Shaping a nanobody against an HPt domain

The target is a histidine-containing phosphotransfer (HPt) domain protein from Inhella: MSEGAMLDPQAWAELQALDPDGSQGLMQRLGEAFERTLQRLEPELEAALTGLGADTDPLRRCAHTLKSACANLAALQLAAQWQAIEQQCKEGRREGVEAQVAQARLALKALQDTLRSRA

The starting nanobody, numbered sequentially along its chain rather than by an antibody scheme, is: QVQLQESGGGLVQAGGSLRLSCAASGTIISTNNAGWYRQAPGKERELVAGIFGPDITAYADSVKGRFTISRDNAKNTVYLQMNSLKPEDTAVYYCAVGPGLSSRGSYGFDYWGQGTQVTVSS

The predicted pose of the binder on its target:
């Protein structure tokens, strides 16, 4: 997965055009909100995975929040990955979901590292 | 099914004010991003104001200080207050709502209103 695929080029360009000189701090504020969300969700996500055999709803809630957090940064492909996980959890289906979460978490980590290197 | 209904457009003299409203049904505004785009004849559609997450707002340079985006979660409605209007603000204004604000919204929730005409005369 290339770094260009993590951010939708058109959505990213629209965000940058809204604050091209950075005077509104838009990208910084979006990045900080993303980091706060990841920090808050980490223990919830671990608990959701541990309890996945009994209940898919905790993972559904985490996936819903992560979908929105990624979309706010124009990471639309990653947002779609979390939406798929959310939908599978809504249906109560567990097959393959741990692998999907593992893949999405790797991409989430890569996005996080990219944002930190630009800070 | 998500539907967005804009209202509040019209004809106004330069220096005047208008307030656009975008009432949403089928989705919850408080859990989405929202934005106002405009498109003048012969020009590309541009994002002029956005609300991202609960409280992050941003504005294009051309409207900064004159336009204010807000939302009322109880009424499930997004607003654009437009003050000190200029002839250059003449355009069709569109409300957009969803987890992404992309004109290529194949990511499921990029919904648009029908547009409302704003005409600013000199």

The site is mostly helical. The target's Leu15, Leu18, Leu26 and Leu30 form a hydrophobic patch, with Gln24 and Arg29 nearby, and the nanobody meets it mainly with CDR2. CDR3 reaches the target's Gln10 and the stretch from Lys67 to Gln83. Every structure here is computed, and every effect on binding is a judgment drawn from a predicted interface, not a measurement.

Each mutant is made from the running best and compared with it. Replacements are always in the nanobody.

We begin with Phe52Ser, which is predicted to weaken binding sharply. In CDR2, Phe52 rests against the target's Leu15, Leu18, Leu26 and Leu30. With serine, the complex has no reliable pose. A small polar side chain presumably cannot cover the hydrophobic surface that the ring buries.

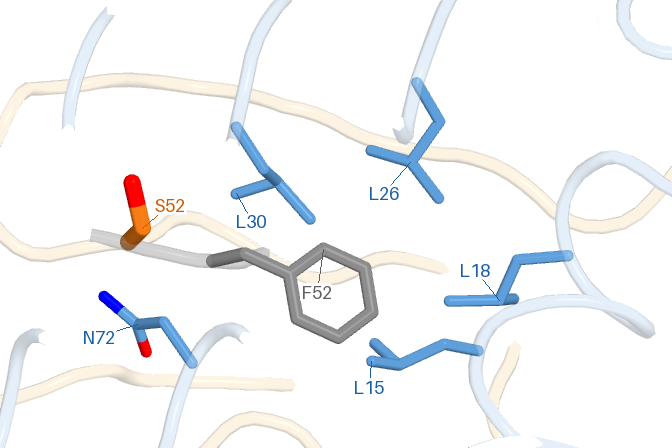
Phe52Ser beside target Leu15, Leu18, Leu26 and Leu30, with the old side chain gray, the new one orange and target residues blue. These views use one predicted model apiece and draw its polar contacts as dashes; the discussion ignores those that don't recur across predictions.

Gly100Met/Ser103Ile/Arg104Lys, all in CDR3, is expected to reduce affinity. Methionine packs against the target's Leu76, which glycine only brushed, and isoleucine remains at the edge of target Glu14. Lysine loses the contact that arginine made with target Gln10. That may contribute, but the three effects cannot be separated.

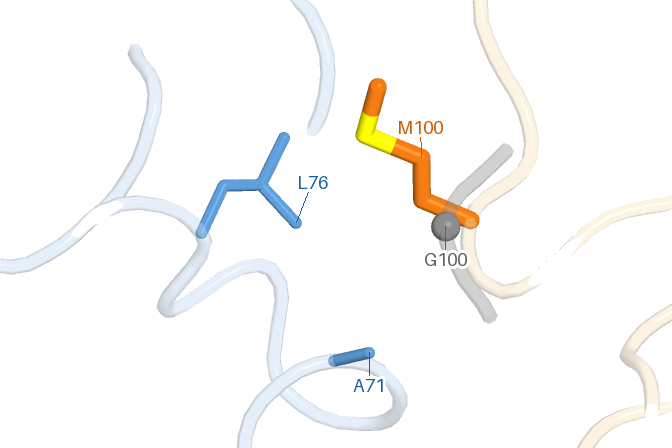
Gly100Met with target Ala71 and Leu76.

With Gly53Ser/Ser102Ile/Phe109Tyr, the modelled interaction gets weaker. Ser53 makes a backbone hydrogen bond to target Asn72, and Ile102 lies against target Ala11, Glu14 and Leu15, where the original residues made only glancing contact. Tyr109 stays clear of the target, and the framework's Tyr37 loses its hydrogen bond to Glu14. Added contacts, then, do not guarantee a better prediction.

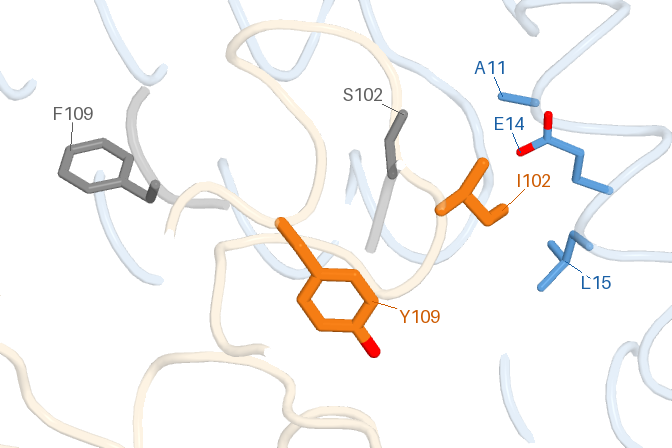
Ser102Ile and Phe109Tyr with target Ala11, Glu14 and Leu15, the old binder laid onto the new pose.

Phe52Ala/Gly53Gln/Ile56Gln is expected to reduce affinity greatly. No dependable pose emerges. The mutant removes the ring from the leucine patch and puts a polar residue in place of Ile56, which lay against target Arg29 and Leu30. Given the serine result, losing Phe52 could be enough.

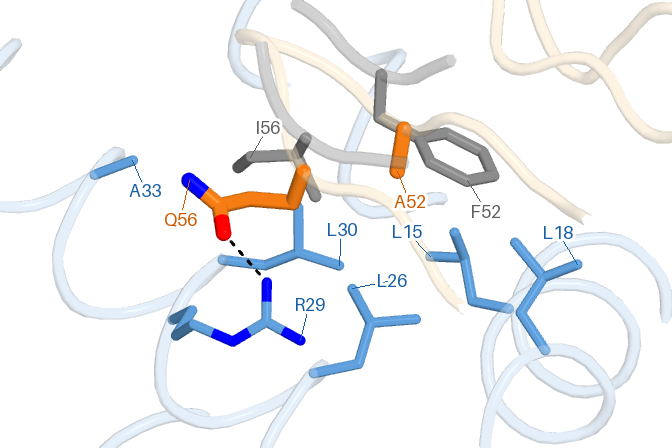
Ile56Gln and Phe52Ala with the target's leucine patch and Arg29.

For Gly53Ser/Ile56Phe/Ser103Met, predicted binding is much weaker. The placement is again uncertain, although Phe52 remains. Of the replaced residues, only Ile56 had made substantial contact, so a ring may fit poorly there, but there is no trustworthy structure to check.

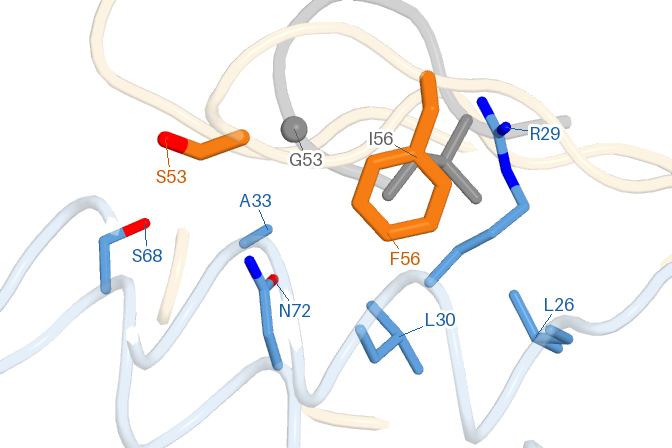
Ile56Phe and Gly53Ser with target Arg29, Leu30, Ser68 and Asn72.

Phe52Met/Ala58Arg/Tyr107Ile is predicted to weaken binding severely. Here too the nanobody finds no convincing position. Methionine is hydrophobic but lacks the flat ring, arginine brings bulk and charge to where alanine met target Leu18 and Leu26, and isoleucine replaces a tyrosine lying across target Lys67, Ala79, Ala80 and Gln83. Any of these could be responsible.

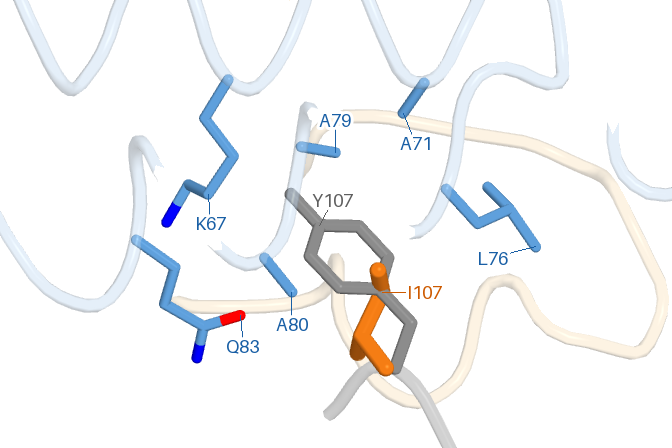
Tyr107Ile with target Lys67, Ala79, Ala80 and Gln83.

Gly53Ser/Ile56Asp/Tyr107Leu is expected to lower affinity. Ser53 again bonds through its backbone to target Asn72. Asp56 forms a salt bridge with target Arg29 but gives up Leu30, and Leu107 leaves the tyrosine's site for target Ala11 and Leu15. The new polar contacts apparently do not make up for the rearranged packing.

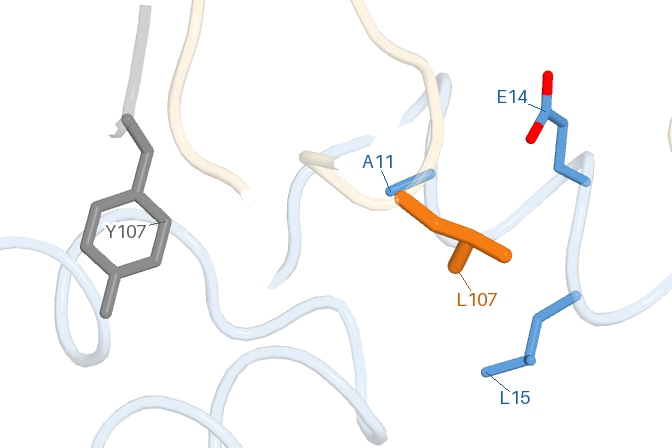
Tyr107Leu with target Ala11, Glu14 and Leu15, the old binder laid onto the new pose.

Phe109Leu leaves predicted binding essentially unchanged. Leucine reaches target Gln83, whereas phenylalanine had no lasting partner. The nanobody's Tyr107 picks up target Gln77, and Tyr37 loses its bond to Glu14. These shifts seem either minor or offsetting, and the replacement is not kept.

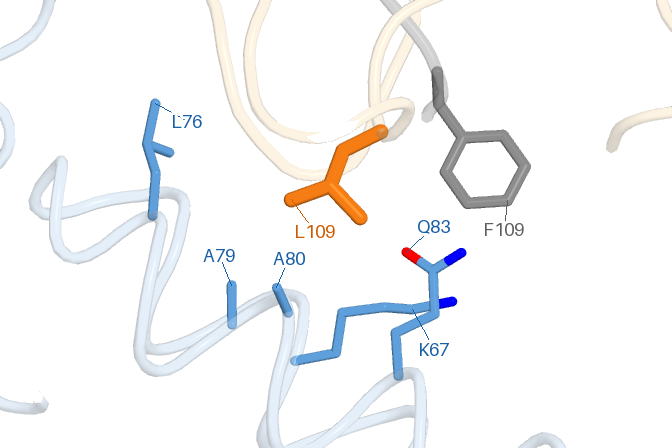
Phe109Leu with target Lys67, Leu76 and Gln83.

The modelled interaction weakens with Ala58Ser/Arg104Tyr/Phe109Tyr. Ser58 keeps alanine's packing and adds hydrogen bonds to the target's Gln24 and Leu18 backbone. Tyr104 still touches target Gln10, and Tyr109 reaches Gln83. The contacts do not explain the decline, though partly burying a hydroxyl among leucines can carry a cost.

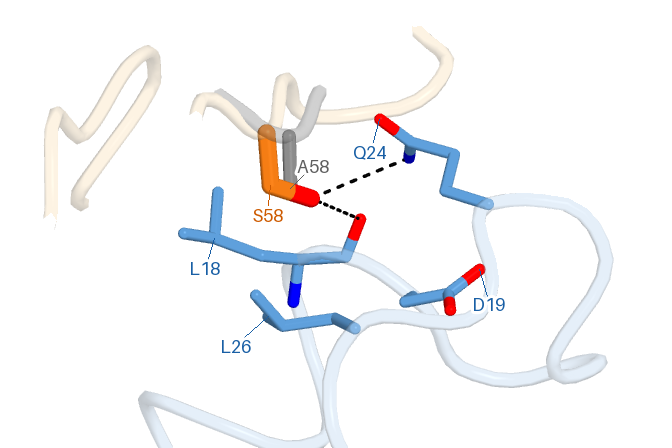
Ala58Ser with target Leu18, Gln24 and Leu26.

Ser102Thr/Ser106Asp/Phe109Leu is expected to enhance affinity. Where serine only grazed the target, Thr102 packs against Ala11 and Leu76 and hydrogen bonds to Glu14. Leu109 meets target Lys67 and Leu76, while Asp106 has no steady partner. The nanobody's Arg104 gains a salt bridge to target Asp8 and packing on Leu76, Tyr107 gains Gln77, and Tyr37 lets go of Glu14.

Threonine offers both a methyl and a hydroxyl, which may suit this mixed surface better than the isoleucine tried earlier. Phe109Leu alone was neutral, which points toward the other replacements or the combination. All three carry forward in the new running best.

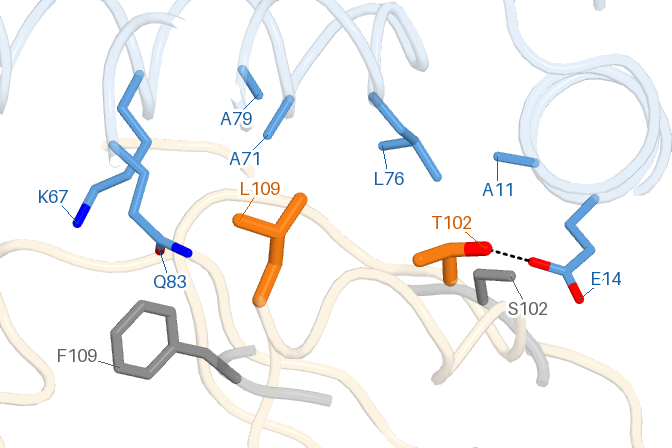
Ser102Thr and Phe109Leu with target Ala11, Glu14, Lys67 and Leu76.

Asn33Ser, in CDR1, is predicted to strengthen binding. Serine preserves the hydrogen bond to target Asn72. The nanobody's Phe52 now also packs against Asn72, and its Thr57 backbone bonds to target Arg29, while Thr102 loses Ala11 and Leu109 loses Lys67. The shorter side chain may let CDR2 settle more closely. Ser33 joins the running best, in which the nanobody's Ser103 also hydrogen bonds to Glu14.

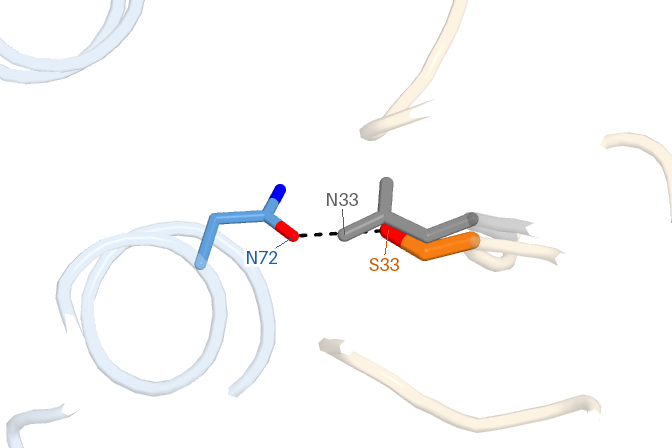
Asn33Ser with target Asn72.

Affinity is expected to fall with Ile56Trp/Tyr59Thr/Ser103His. Tryptophan retains target Arg29 and Leu30, but Thr59 loses the backbone bond to target Gln24, and His103 loses serine's bonds to Glu14. The nanobody's Phe52 slips off Leu15 and Leu18, and Ser33 releases Asn72. Gains elsewhere, including the return of the Tyr37 bond, apparently cannot offset this disturbance.

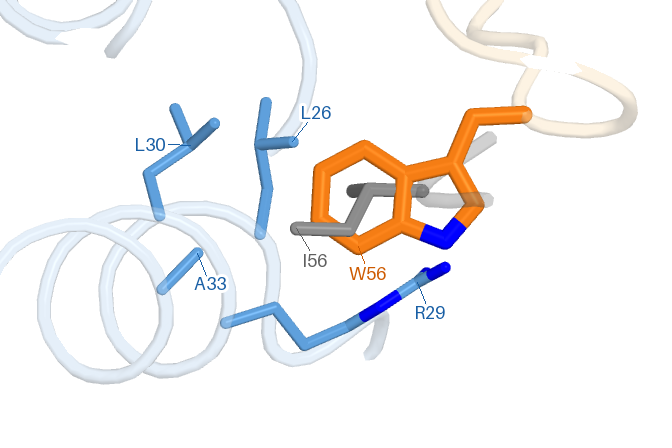
Ile56Trp with target Leu26, Arg29, Leu30 and Ala33.

Ile29Val/Pro99Ser/Gly105Pro makes little difference to the modelled interaction. The nanobody's positions 29 and 105 stay off the target. Ser99 keeps proline's contacts with target Lys67 and Ser68 but not Ala71, and Leu109 regains Lys67. These replacements seem tolerated together, but are not carried forward.

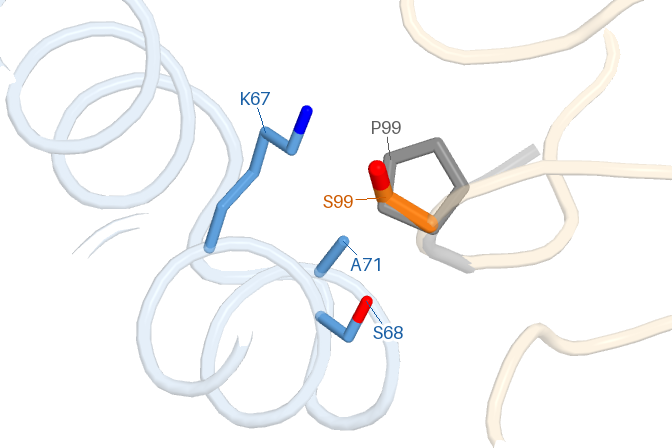
Pro99Ser with target Lys67, Ser68 and Ala71.

With Thr57Val, expected affinity stays about level. The hydrogen bond to target Arg29 comes from the backbone, so valine, which is similar in shape, makes it too. The running best keeps threonine.

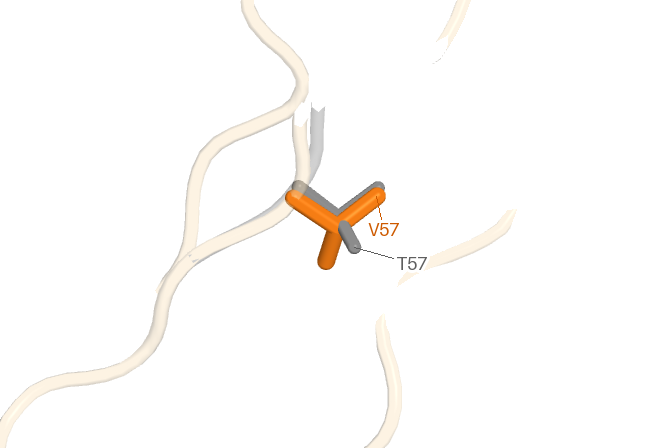
Thr57Val, with no target residue close enough to be drawn.

Tyr59Ser/Arg104Lys/Leu109Arg is predicted to weaken binding. Ser59 preserves the backbone bond to target Gln24. Lys104 keeps the Asp8 salt bridge and Gln10 contact but loses target Leu76, and Arg109 finds no partner. The nanobody's Pro99, Thr102 and Tyr107 also shed contacts with Ala71, Leu76 and Gln77, respectively. Preserving the charge pair does not seem sufficient when CDR3 packing loosens.

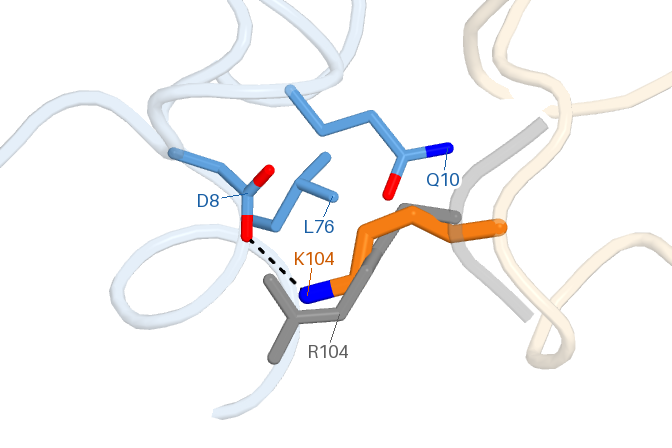
Arg104Lys with target Asp8, Gln10 and Leu76.

The modelled interaction gets far weaker with Ile56Val/Gly100Glu/Ser103Gly. Valine still meets target Arg29 and Leu30. Glu100 places a charged residue against target Leu76, Gly103 loses the bonds to Glu14, and Thr102 loses both of those partners. The nanobody's Phe52 leaves Asn72, while Thr31 gains bonds to target His64 and Ser68. Disruption around Glu14 and Leu76 is a plausible cause, though no replacement is isolated.

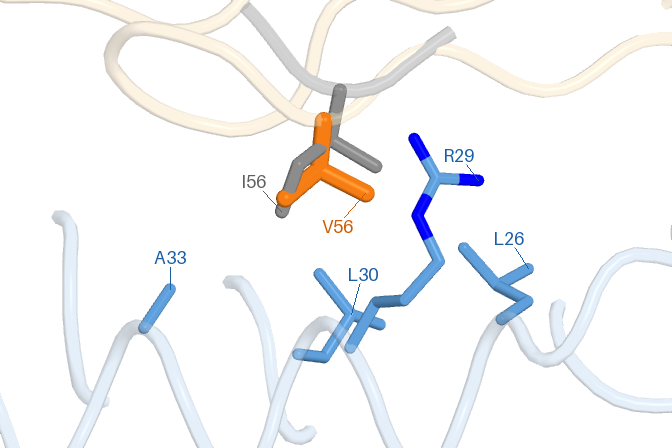
Ile56Val with target Leu26, Arg29, Leu30 and Ala33.

Pro99Ser/Ser103His/Leu109Lys is expected to reduce affinity. None of the new residues holds a steady contact, so packing on target Lys67, Ser68 and Ala71 disappears, along with Ser103's bonds to Glu14. The nanobody's Thr102 also releases Glu14 and Arg104 loses packing on Asp8, although Tyr37 regains its bond. Since Pro99Ser was tolerated earlier, suspicion falls on its companions or the combination.

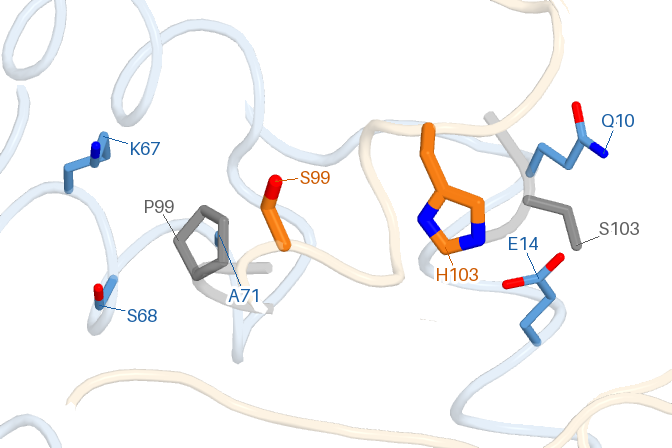
Pro99Ser and Ser103His with target Gln10, Glu14, Lys67, Ser68 and Ala71.

Ile56Phe/Tyr59Phe/Tyr107Thr is predicted to weaken binding greatly. Phe59 maintains the backbone bond to target Gln24. Phe56 keeps Arg29 but loses Leu30, and Thr107 merely brushes target Leu76, where tyrosine covered Leu76, Gln77 and Ala80. The nanobody's Thr57 bond to Arg29 and Arg104 packing on Leu76 also go. Both CDR2 and CDR3 appear to lose their grip.

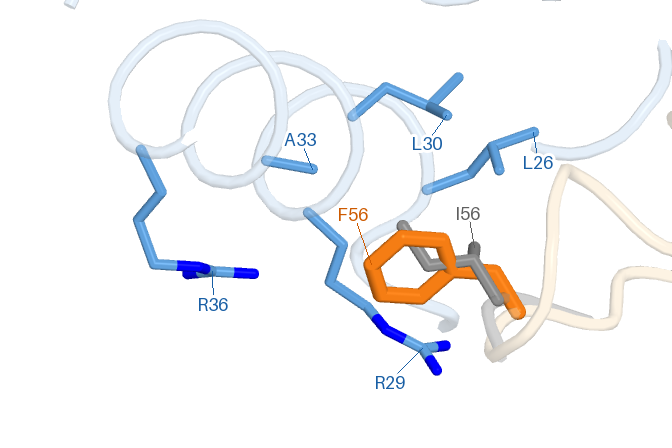
Ile56Phe with target Leu26, Arg29, Leu30 and Arg36.

The best design overall is Asn33Ser/Ser102Thr/Ser106Asp/Phe109Leu. It has a confidently modelled interface and is predicted to bind far more strongly than the start: QVQLQESGGGLVQAGGSLRLSCAASGTIISTNSAGWYRQAPGKERELVAGIFGPDITAYADSVKGRFTISRDNAKNTVYLQMNSLKPEDTAVYYCAVGPGLTSRGDYGLDYWGQGTQVTVSS

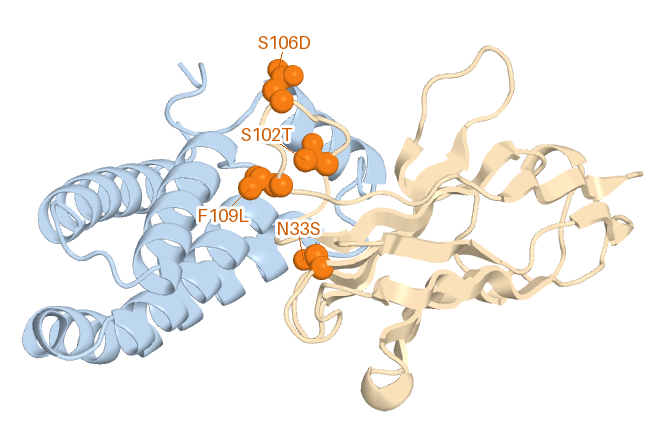
The final complex, with the target pale blue, the binder pale orange and side chains that differ from the start as orange spheres.

So what does this target want? The predictions favor phenylalanine at nanobody position 52 on the leucine patch, supported by Leu47, Ile56 and a small Ala58. They favor serine over asparagine at 33, facing target Asn72. Positions 57 and 59 bond through their backbones, and the framework's Lys64 holds target Ser23 and Gln24.

In CDR3, they favor small hydroxyl side chains at 102 and 103 for target Glu14, arginine at 104 for Asp8, Gln10 and Leu76, and tyrosine at 107 across Leu76, Gln77 and Ala80. The Tyr37 bond appears dispensable. The nanobody's Asp61 remains near the like-charged target Asp21, a possible liability left untested.

Above all, the predictions argue against giving up the ring at 52. Mutants that replace Gly53, Ile56, Ala58, Gly100, Ser103, Arg104 or Tyr107, or put a positive charge at 109, also fare worse, though those replacements always come with others. A new hydrogen bond or salt bridge is best judged by what happens to the packing around it.